The binder covers a mostly helical surface on a three-helix bundle dimerization domain-containing protein from the Terrabacteria group. A hydrophobic patch of phenylalanine, leucine and valine lies at its center, bordered by a loop and several charged side chains.

Target sequence: MTAESTASNHVLMPSSDEIRRLEELPDRLAQRFPAISTWTITTIVHEVHHGFDGRPVREFVPLLVERVAARQLVSAVR

The binder is a nanobody, numbered sequentially along its chain, and it starts as: QWQLVESGGGLVQAGGSLRLSCTASGFTVSDEIMAWYRQTAGNEREWVAFIFDEGTIRYAKSVKGRFTISRDNAKNTVYLQMNSLKPEDTAVYYCATVEFNEATLASTLYWGQGTPVTVSS

Computed backbone of the complex, before any changes:
């Protein structure tokens, strides 16, 4: 069974939970990418997150930002 | 045609255990973010656990230490092992995933039909 976006997609302002989870993300990524400055990691996370602005499906945004940012950081190490 | 089928719910006494299963078709569970949510009567769904990549697992504070999410890639199945169950864990449990396009950032959310869990005191 597939389901379309639900009424609980949290399309309002980013929830405090979404913001908190994104604030924790640069430290997690810094552990995986110690050769990249925290400033660079934070910048990439914010840039990737802005790509989700206005999108209705919010439940996975922090995890999707983490995946996209991590893949960009892998490329930056090369 | 991504599909998710939950099973394993039922009635259990407080302090007991249950294992929920979520079998996926149309995609490979190890390639995607997989989640468990739950919903109590009169309330919104709340996040319980996420798994993506084998080393990346997150739990809601209310279940951390009691619940364990895992994958069996050979069976294309995600599990939620629920231990030390409390009456507050009574809910319909839903498996969820997102189909995500990295180039466009477009997302489509998929849910199973849910499996009810009742924890009696």
């Amino acid at each position: 069974m597939t389901a379309e976006s639900t009424a609980s997609n949290h399309v309002l302002m980013p929830s405090s939970d979404e913001i908190r989870r994104l604030e924790e993300l640069p430290d997690r990524l810094a552990q995986r990418f110690p050769a990249i400055s925290t400033w660079t990691i934070t910048t990439i996370v914010h840039e990737v997150h802005h790509g989700f602005d206005g999108r209705p499906v919010r439940e996975f945004v922090p995890l999707l930002v983490e995946r996209v940012a991590a893949r960009q950081l892998v490329s930056a190490v090369r | 045609q991504w599909q998710l089928v939950e099973s394993g719910g039922g009635l259990v006494q407080a302090g007991g255990s249950l294992r929920l299963s979520c079998t996926a078709s149309g995609f490979t569970v190890s390639d995607e973010i997989m989640a468990w949510y739950r919903q109590t009567a009169g309330n919104e769904r709340e996040w319980v656990a996420f798994i993506f990549d084998e080393g990346t697992i997150r739990y809601a504070k209310s279940v951390k230490g009691r619940f364990t999410i895992s994958r069996d890639n050979a069976k294309n199945t995600v599990y939620l092992q629920m231990n030390s169950l409390k009456p507050e864990d009574t809910a319909v449990y839903y498996c969820a995933t997102v189909e995500f396009n990295e180039a466009t950032l477009a997302s489509t959310l998929y849910w199973g039909q849910g499996t009810p869990v009742t924890v009696s005191s």

At the outset, binder Ile33, Ala35, Phe50, Val98 and Leu109 surround target Phe60, while the CDR3 loop extends to target Phe52, Arg55 and Arg71. Each trial alters the parent sequence, meaning the best binder so far. All structures and effects here come from a prediction model, and real binding may differ.

## Trial 1: position 109

Should we expect Leu109Val to boost binding?

Prediction: No, expect a decline. In CDR3, Leu109 rests against target Val57 and Phe60. The shorter valine reaches only Val57, and binder Phe50 also loses Phe60, suggesting that leucine's length helps enclose this ring.

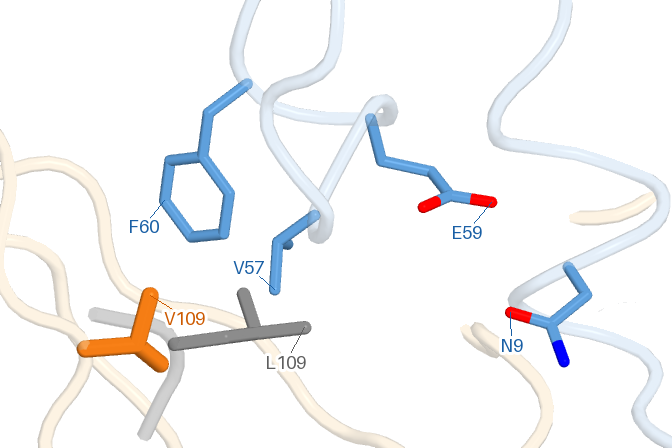
Leu109Val is shown with the old side chain in gray, the new in orange, and target residues including Val57 and Phe60 in blue. Here and below, any dashes link polar atoms that lie close in one sampled model; a bond that most other predictions lack is treated as absent in the text.

## Trial 2: positions 33 and 105

Does pairing Ile33Leu with Leu105Trp raise, lower or preserve binding?

Prediction: It lowers it sharply. Ile33 in CDR1 meets target Phe60, Leu63 and Leu64, while Leu105 in CDR3 meets target Gly51, Phe52 and Arg55. The variant cannot be placed reliably, and either altered branching or added bulk could be responsible.

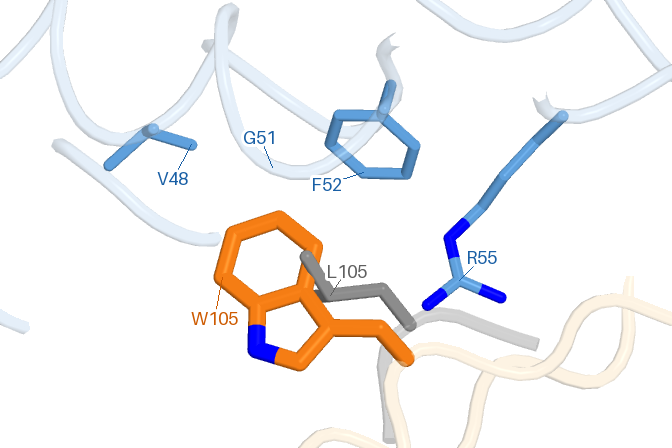
Leu105Trp is shown by target Gly51, Phe52 and Arg55.

## Trial 3: position 50

If we introduce Phe50Leu, what happens to binding?

Prediction: Binding decreases. The CDR2 phenylalanine spans target Phe60 and Leu63. Leucine probably fills that space less well, although the variant's placement is uncertain.

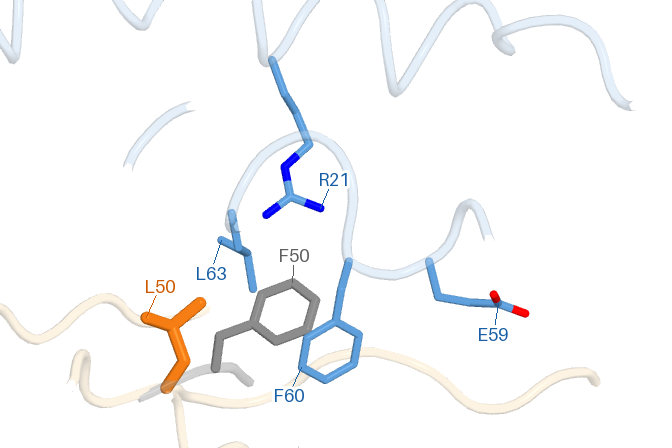
Phe50Leu appears with target Glu59, Phe60 and Leu63.

## Trial 4: positions 32 and 35

After Glu32Trp and Ala35Met in CDR1, how well does the nanobody bind?

Prediction: Probably far less well than before. Glu32 has no steady partner, whereas Ala35 sits against target Phe60. Methionine may crowd that ring, but no dependable structure emerges, and the two effects cannot be separated.

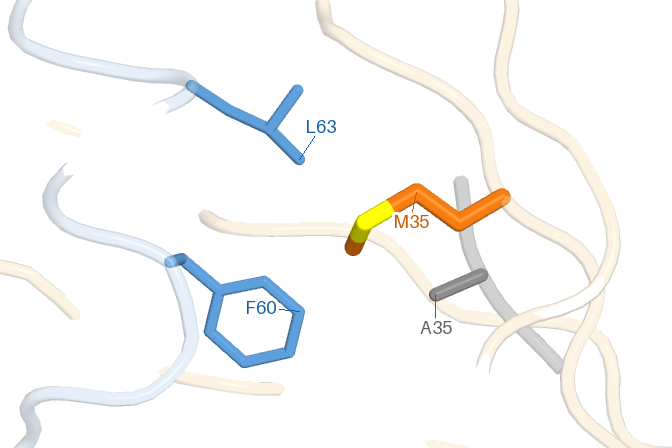
Ala35Met is drawn with target Phe60 and Leu63.

## Trial 5: position 52

Would Phe52Met make the nanobody bind any differently from the parent sequence?

Prediction: Yes, more weakly. Either CDR2 side chain touches target Leu63. The variant even adds contacts elsewhere, including a salt bridge from binder Asp53 to target Arg67, so the contacts do not explain the decline.

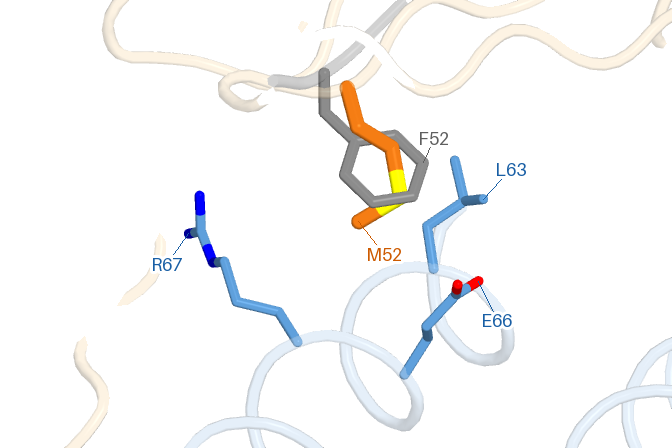
Binder Phe52Met is shown near target Leu63, Glu66 and Arg67.

## Trial 6: position 58

Should we expect Arg58Ala to strengthen binding?

Prediction: No, expect a steep decline. This CDR2 arginine has no consistent target contact in the parent sequence, yet without it the binder finds no clear position. The contacts leave this unexplained.

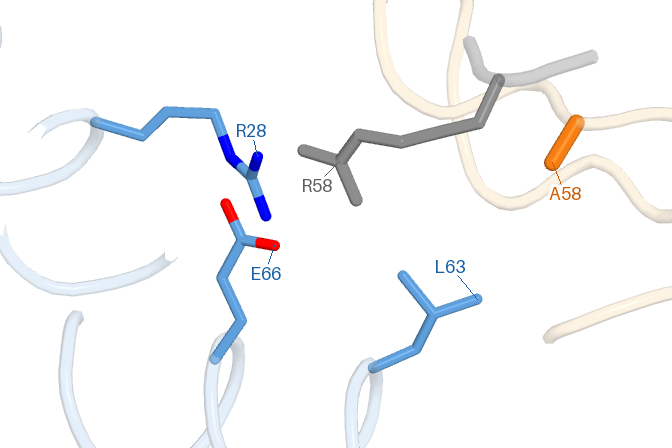
Arg58Ala appears with target Arg28, Leu63 and Glu66.

## Trial 7: positions 52 and 110

Do Phe52Glu and Tyr110Asn together raise, lower or preserve binding?

Prediction: They raise it, and both enter the parent sequence. Binder Glu52 still touches target Leu63 and adds a salt bridge to Arg67. The binder shifts, and its Asp53 also pairs with that arginine. In CDR3, Tyr110 only grazes target Thr2 and Ala3, and Asn110 has no steady partner. A polar residue at 52 plausibly suits the patch's charged edge, though neither substitution is tested alone.

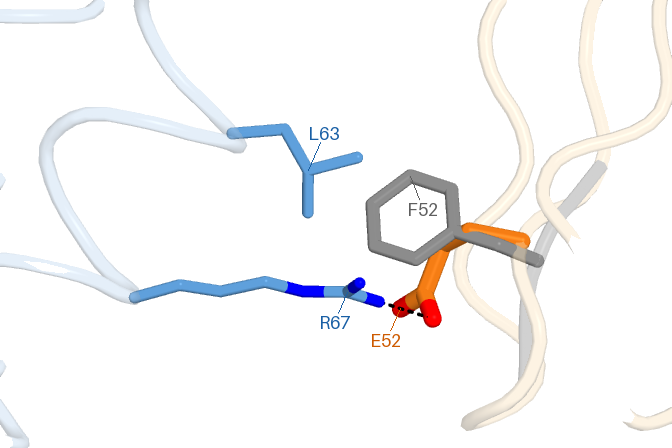
Binder Phe52Glu is shown with target Leu63 and Arg67, the old binder laid onto the new pose.

## Trial 8: positions 54 and 100

What happens to binding if we introduce Glu54Asp and Phe100Tyr?

Prediction: Binding decreases greatly. Glu54 in CDR2 merely brushes target Arg67, while Phe100 in CDR3 nestles among target Phe52, Leu64 and Val68. Burying a hydroxyl there could be costly, but the new geometry is unreliable and the shorter acid may contribute.

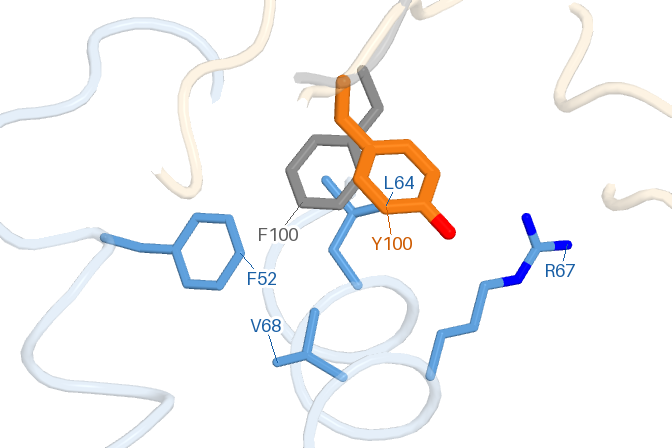
Phe100Tyr is drawn with target Phe52, Leu64 and Val68.

## Trial 9: positions 53 and 58

After Asp53Glu and Arg58Asn, how well does the nanobody bind?

Prediction: Probably about as well as before, so the parent sequence stays. Either acid at 53 pairs with target Arg67. Binder Arg58 now lies against target Arg21, which asparagine scarcely reaches. Lost contact and relief from like-charge repulsion may cancel.

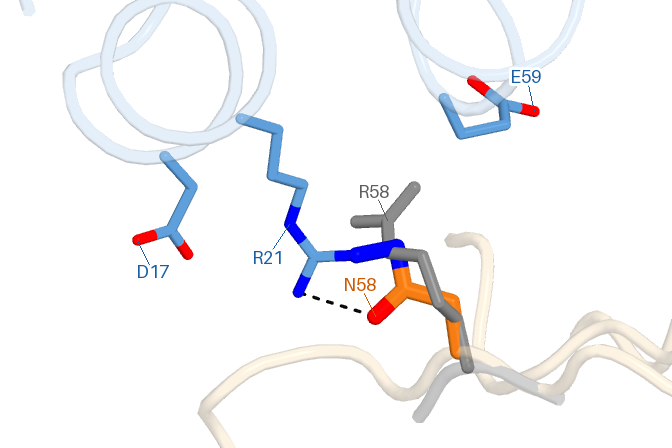
Arg58Asn appears with target Asp17, Arg21 and Glu59.

## Trial 10: positions 105 and 109

Would Leu105Phe with Leu109Tyr change how the nanobody binds?

Prediction: Yes, it binds far more weakly. Leu105 fits against target Gly51 and Phe52, and Leu109 against target Val57 and Phe60. An aromatic ring may be too bulky at either site, but there is no trustworthy arrangement to inspect.

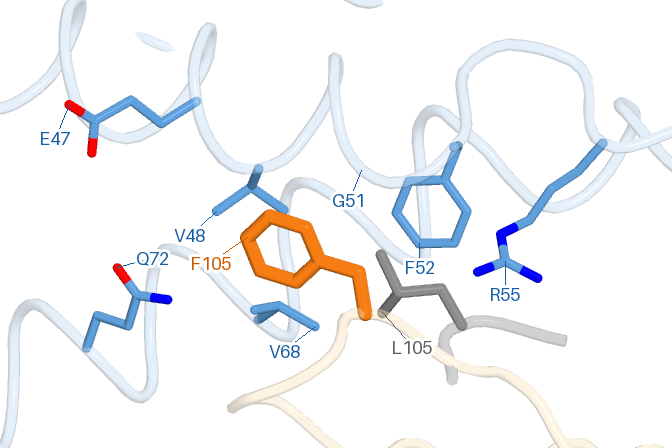
Leu105Phe is shown near target Val48, Gly51, Phe52 and Arg55.

## Trial 11: position 105

Should we expect a boost from Leu105Gln?

Prediction: No, a decline is likely. Glutamine keeps contact with target Gly51 and Phe52 and hydrogen-bonds to the backbone of target Val48, but the backbone hydrogen bond to target Arg55 disappears. The new bond may not repay that loss and the cost of placing an amide against a nonpolar surface.

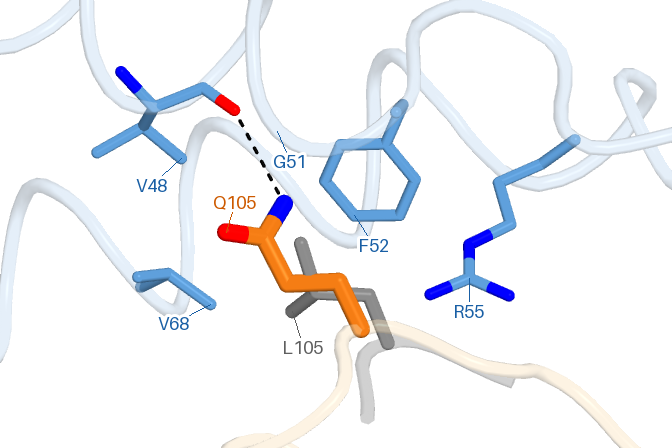
Leu105Gln is drawn with target Val48, Gly51, Phe52 and Arg55.

## Trial 12: positions 33 and 58

Does combining Ile33Thr and Arg58Trp raise, lower or preserve binding?

Prediction: It lowers it greatly. Threonine offers less hydrophobic surface where Ile33 meets target Phe60 and Leu63, and tryptophan puts a large ring where Arg58 meets target Arg21. Either could disrupt the fit, and the resulting contacts are uncertain.

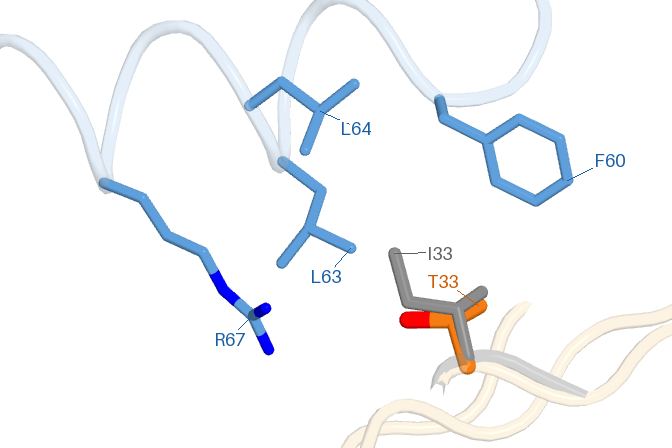
Ile33Thr, laid onto the earlier pose, appears with target Phe60, Leu63 and Leu64.

## Trial 13: position 52

Suppose we introduce Glu52Ser: what happens to binding?

Prediction: Binding increases, and serine joins the parent sequence. It gives up the salt bridge to target Arg67 but stays against target Leu63, which binder Thr56 now also reaches. That bridge thus seems dispensable, and a small polar residue may let CDR2 settle closer.

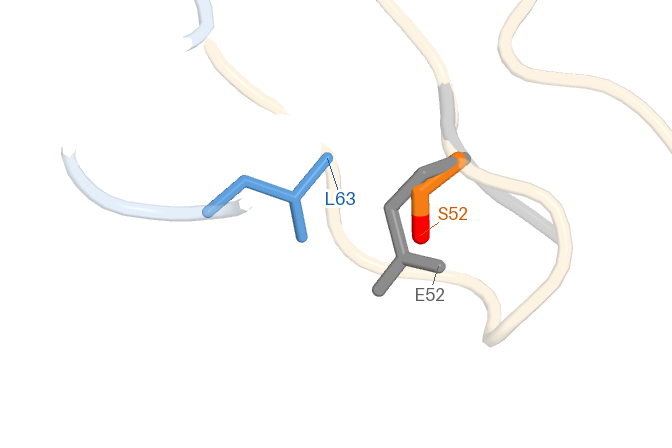
Glu52Ser is shown beside target Leu63, the old binder laid onto the new pose.

## Trial 14: positions 98 and 106

After Val98Leu and Ala106Asp in CDR3, how well does the nanobody bind?

Prediction: Probably better than before, and both are carried forward. Valine touches target Phe60, and the longer leucine reaches Leu64 too. Alanine hardly meets target Arg55, whereas aspartate forms a salt bridge with it. Fuller packing, charge pairing or both could account for the gain.

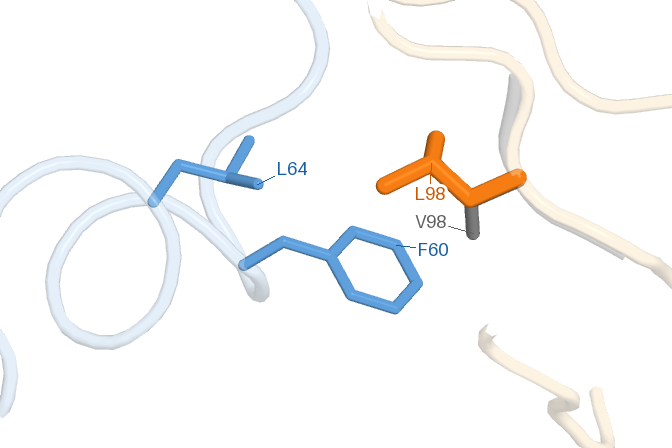
Val98Leu is drawn with target Phe60 and Leu64.

## Trial 15: position 50

Would Phe50Val leave the nanobody binding differently from the parent sequence?

Prediction: Yes, much more weakly. Valine retains contact with target Phe60 but loses Leu63. Together with the leucine result, this suggests that bridging them takes a broad side chain.

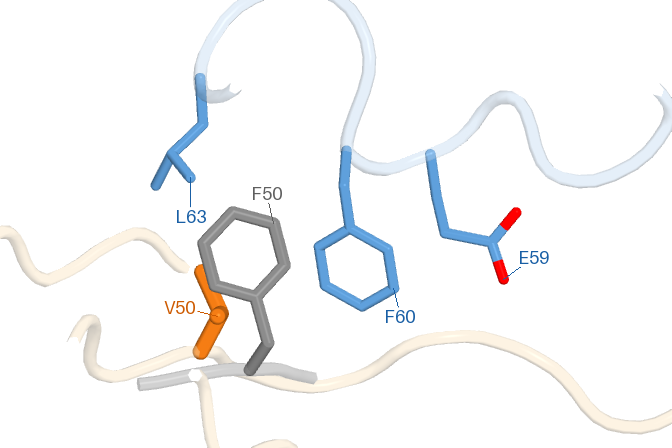
Phe50Val appears with target Glu59, Phe60 and Leu63.

## Trial 16: positions 99 and 110

Should we expect Glu99Lys with Asn110Tyr to boost binding?

Prediction: No, expect essentially no change, and neither is kept. These CDR3 positions make no lasting target contact before or after, which may explain why a charge reversal and a restored ring are tolerated together.

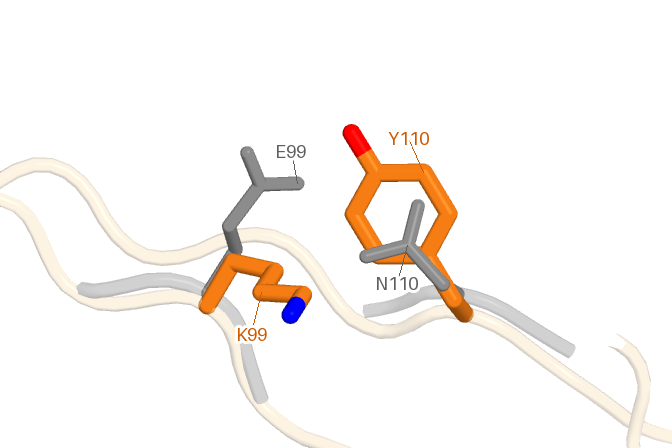
Glu99Lys and Asn110Tyr are shown, with no target residue close enough to draw.

## What the target wants

The best design, from trial 14, is predicted to bind far better than the start. It carries Phe52Ser, Val98Leu, Ala106Asp and Tyr110Asn.

Final sequence: QWQLVESGGGLVQAGGSLRLSCTASGFTVSDEIMAWYRQTAGNEREWVAFISDEGTIRYAKSVKGRFTISRDNAKNTVYLQMNSLKPEDTAVYYCATLEFNEATLDSTLNWGQGTPVTVSS

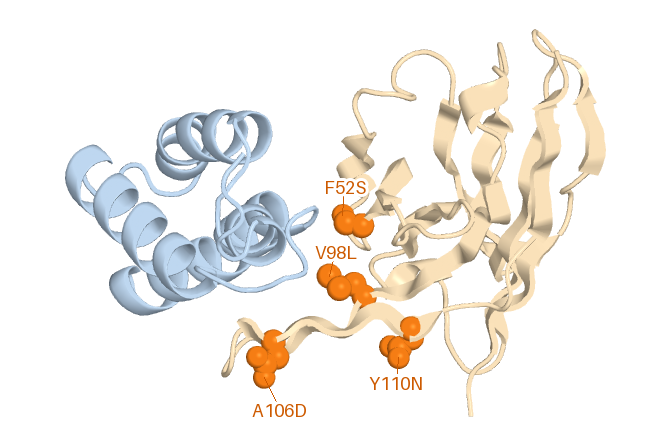
The final complex shows the target in pale blue, the binder in pale orange, and side chains that differ from the start as orange spheres.

The predictions favor a closely fitted hydrophobic center. Binder Ile33, small Ala35, aromatic Phe50, Leu98 and Leu109 cover the target's Phe60, Leu63 and Leu64 patch, while binder Phe100 and Leu105 cover the area around target Phe52.

At the rim, they favor a small polar residue at binder position 52 and acids facing arginines: binder Asp53, Glu102 and Asp106 pair with target Arg67, Arg71 and Arg55, respectively. Binder Arg58, which ends up paired with target Asp17, seems worth keeping, although asparagine is tolerated alongside Asp53Glu.

They disfavor smaller side chains at binder positions 50 and 109, methionine at 52, alanine at 58 and glutamine at 105. Extra bulk at 35, 105 or 109 and hydroxyl groups at 33 or 100 also look risky, though that evidence comes only from paired substitutions.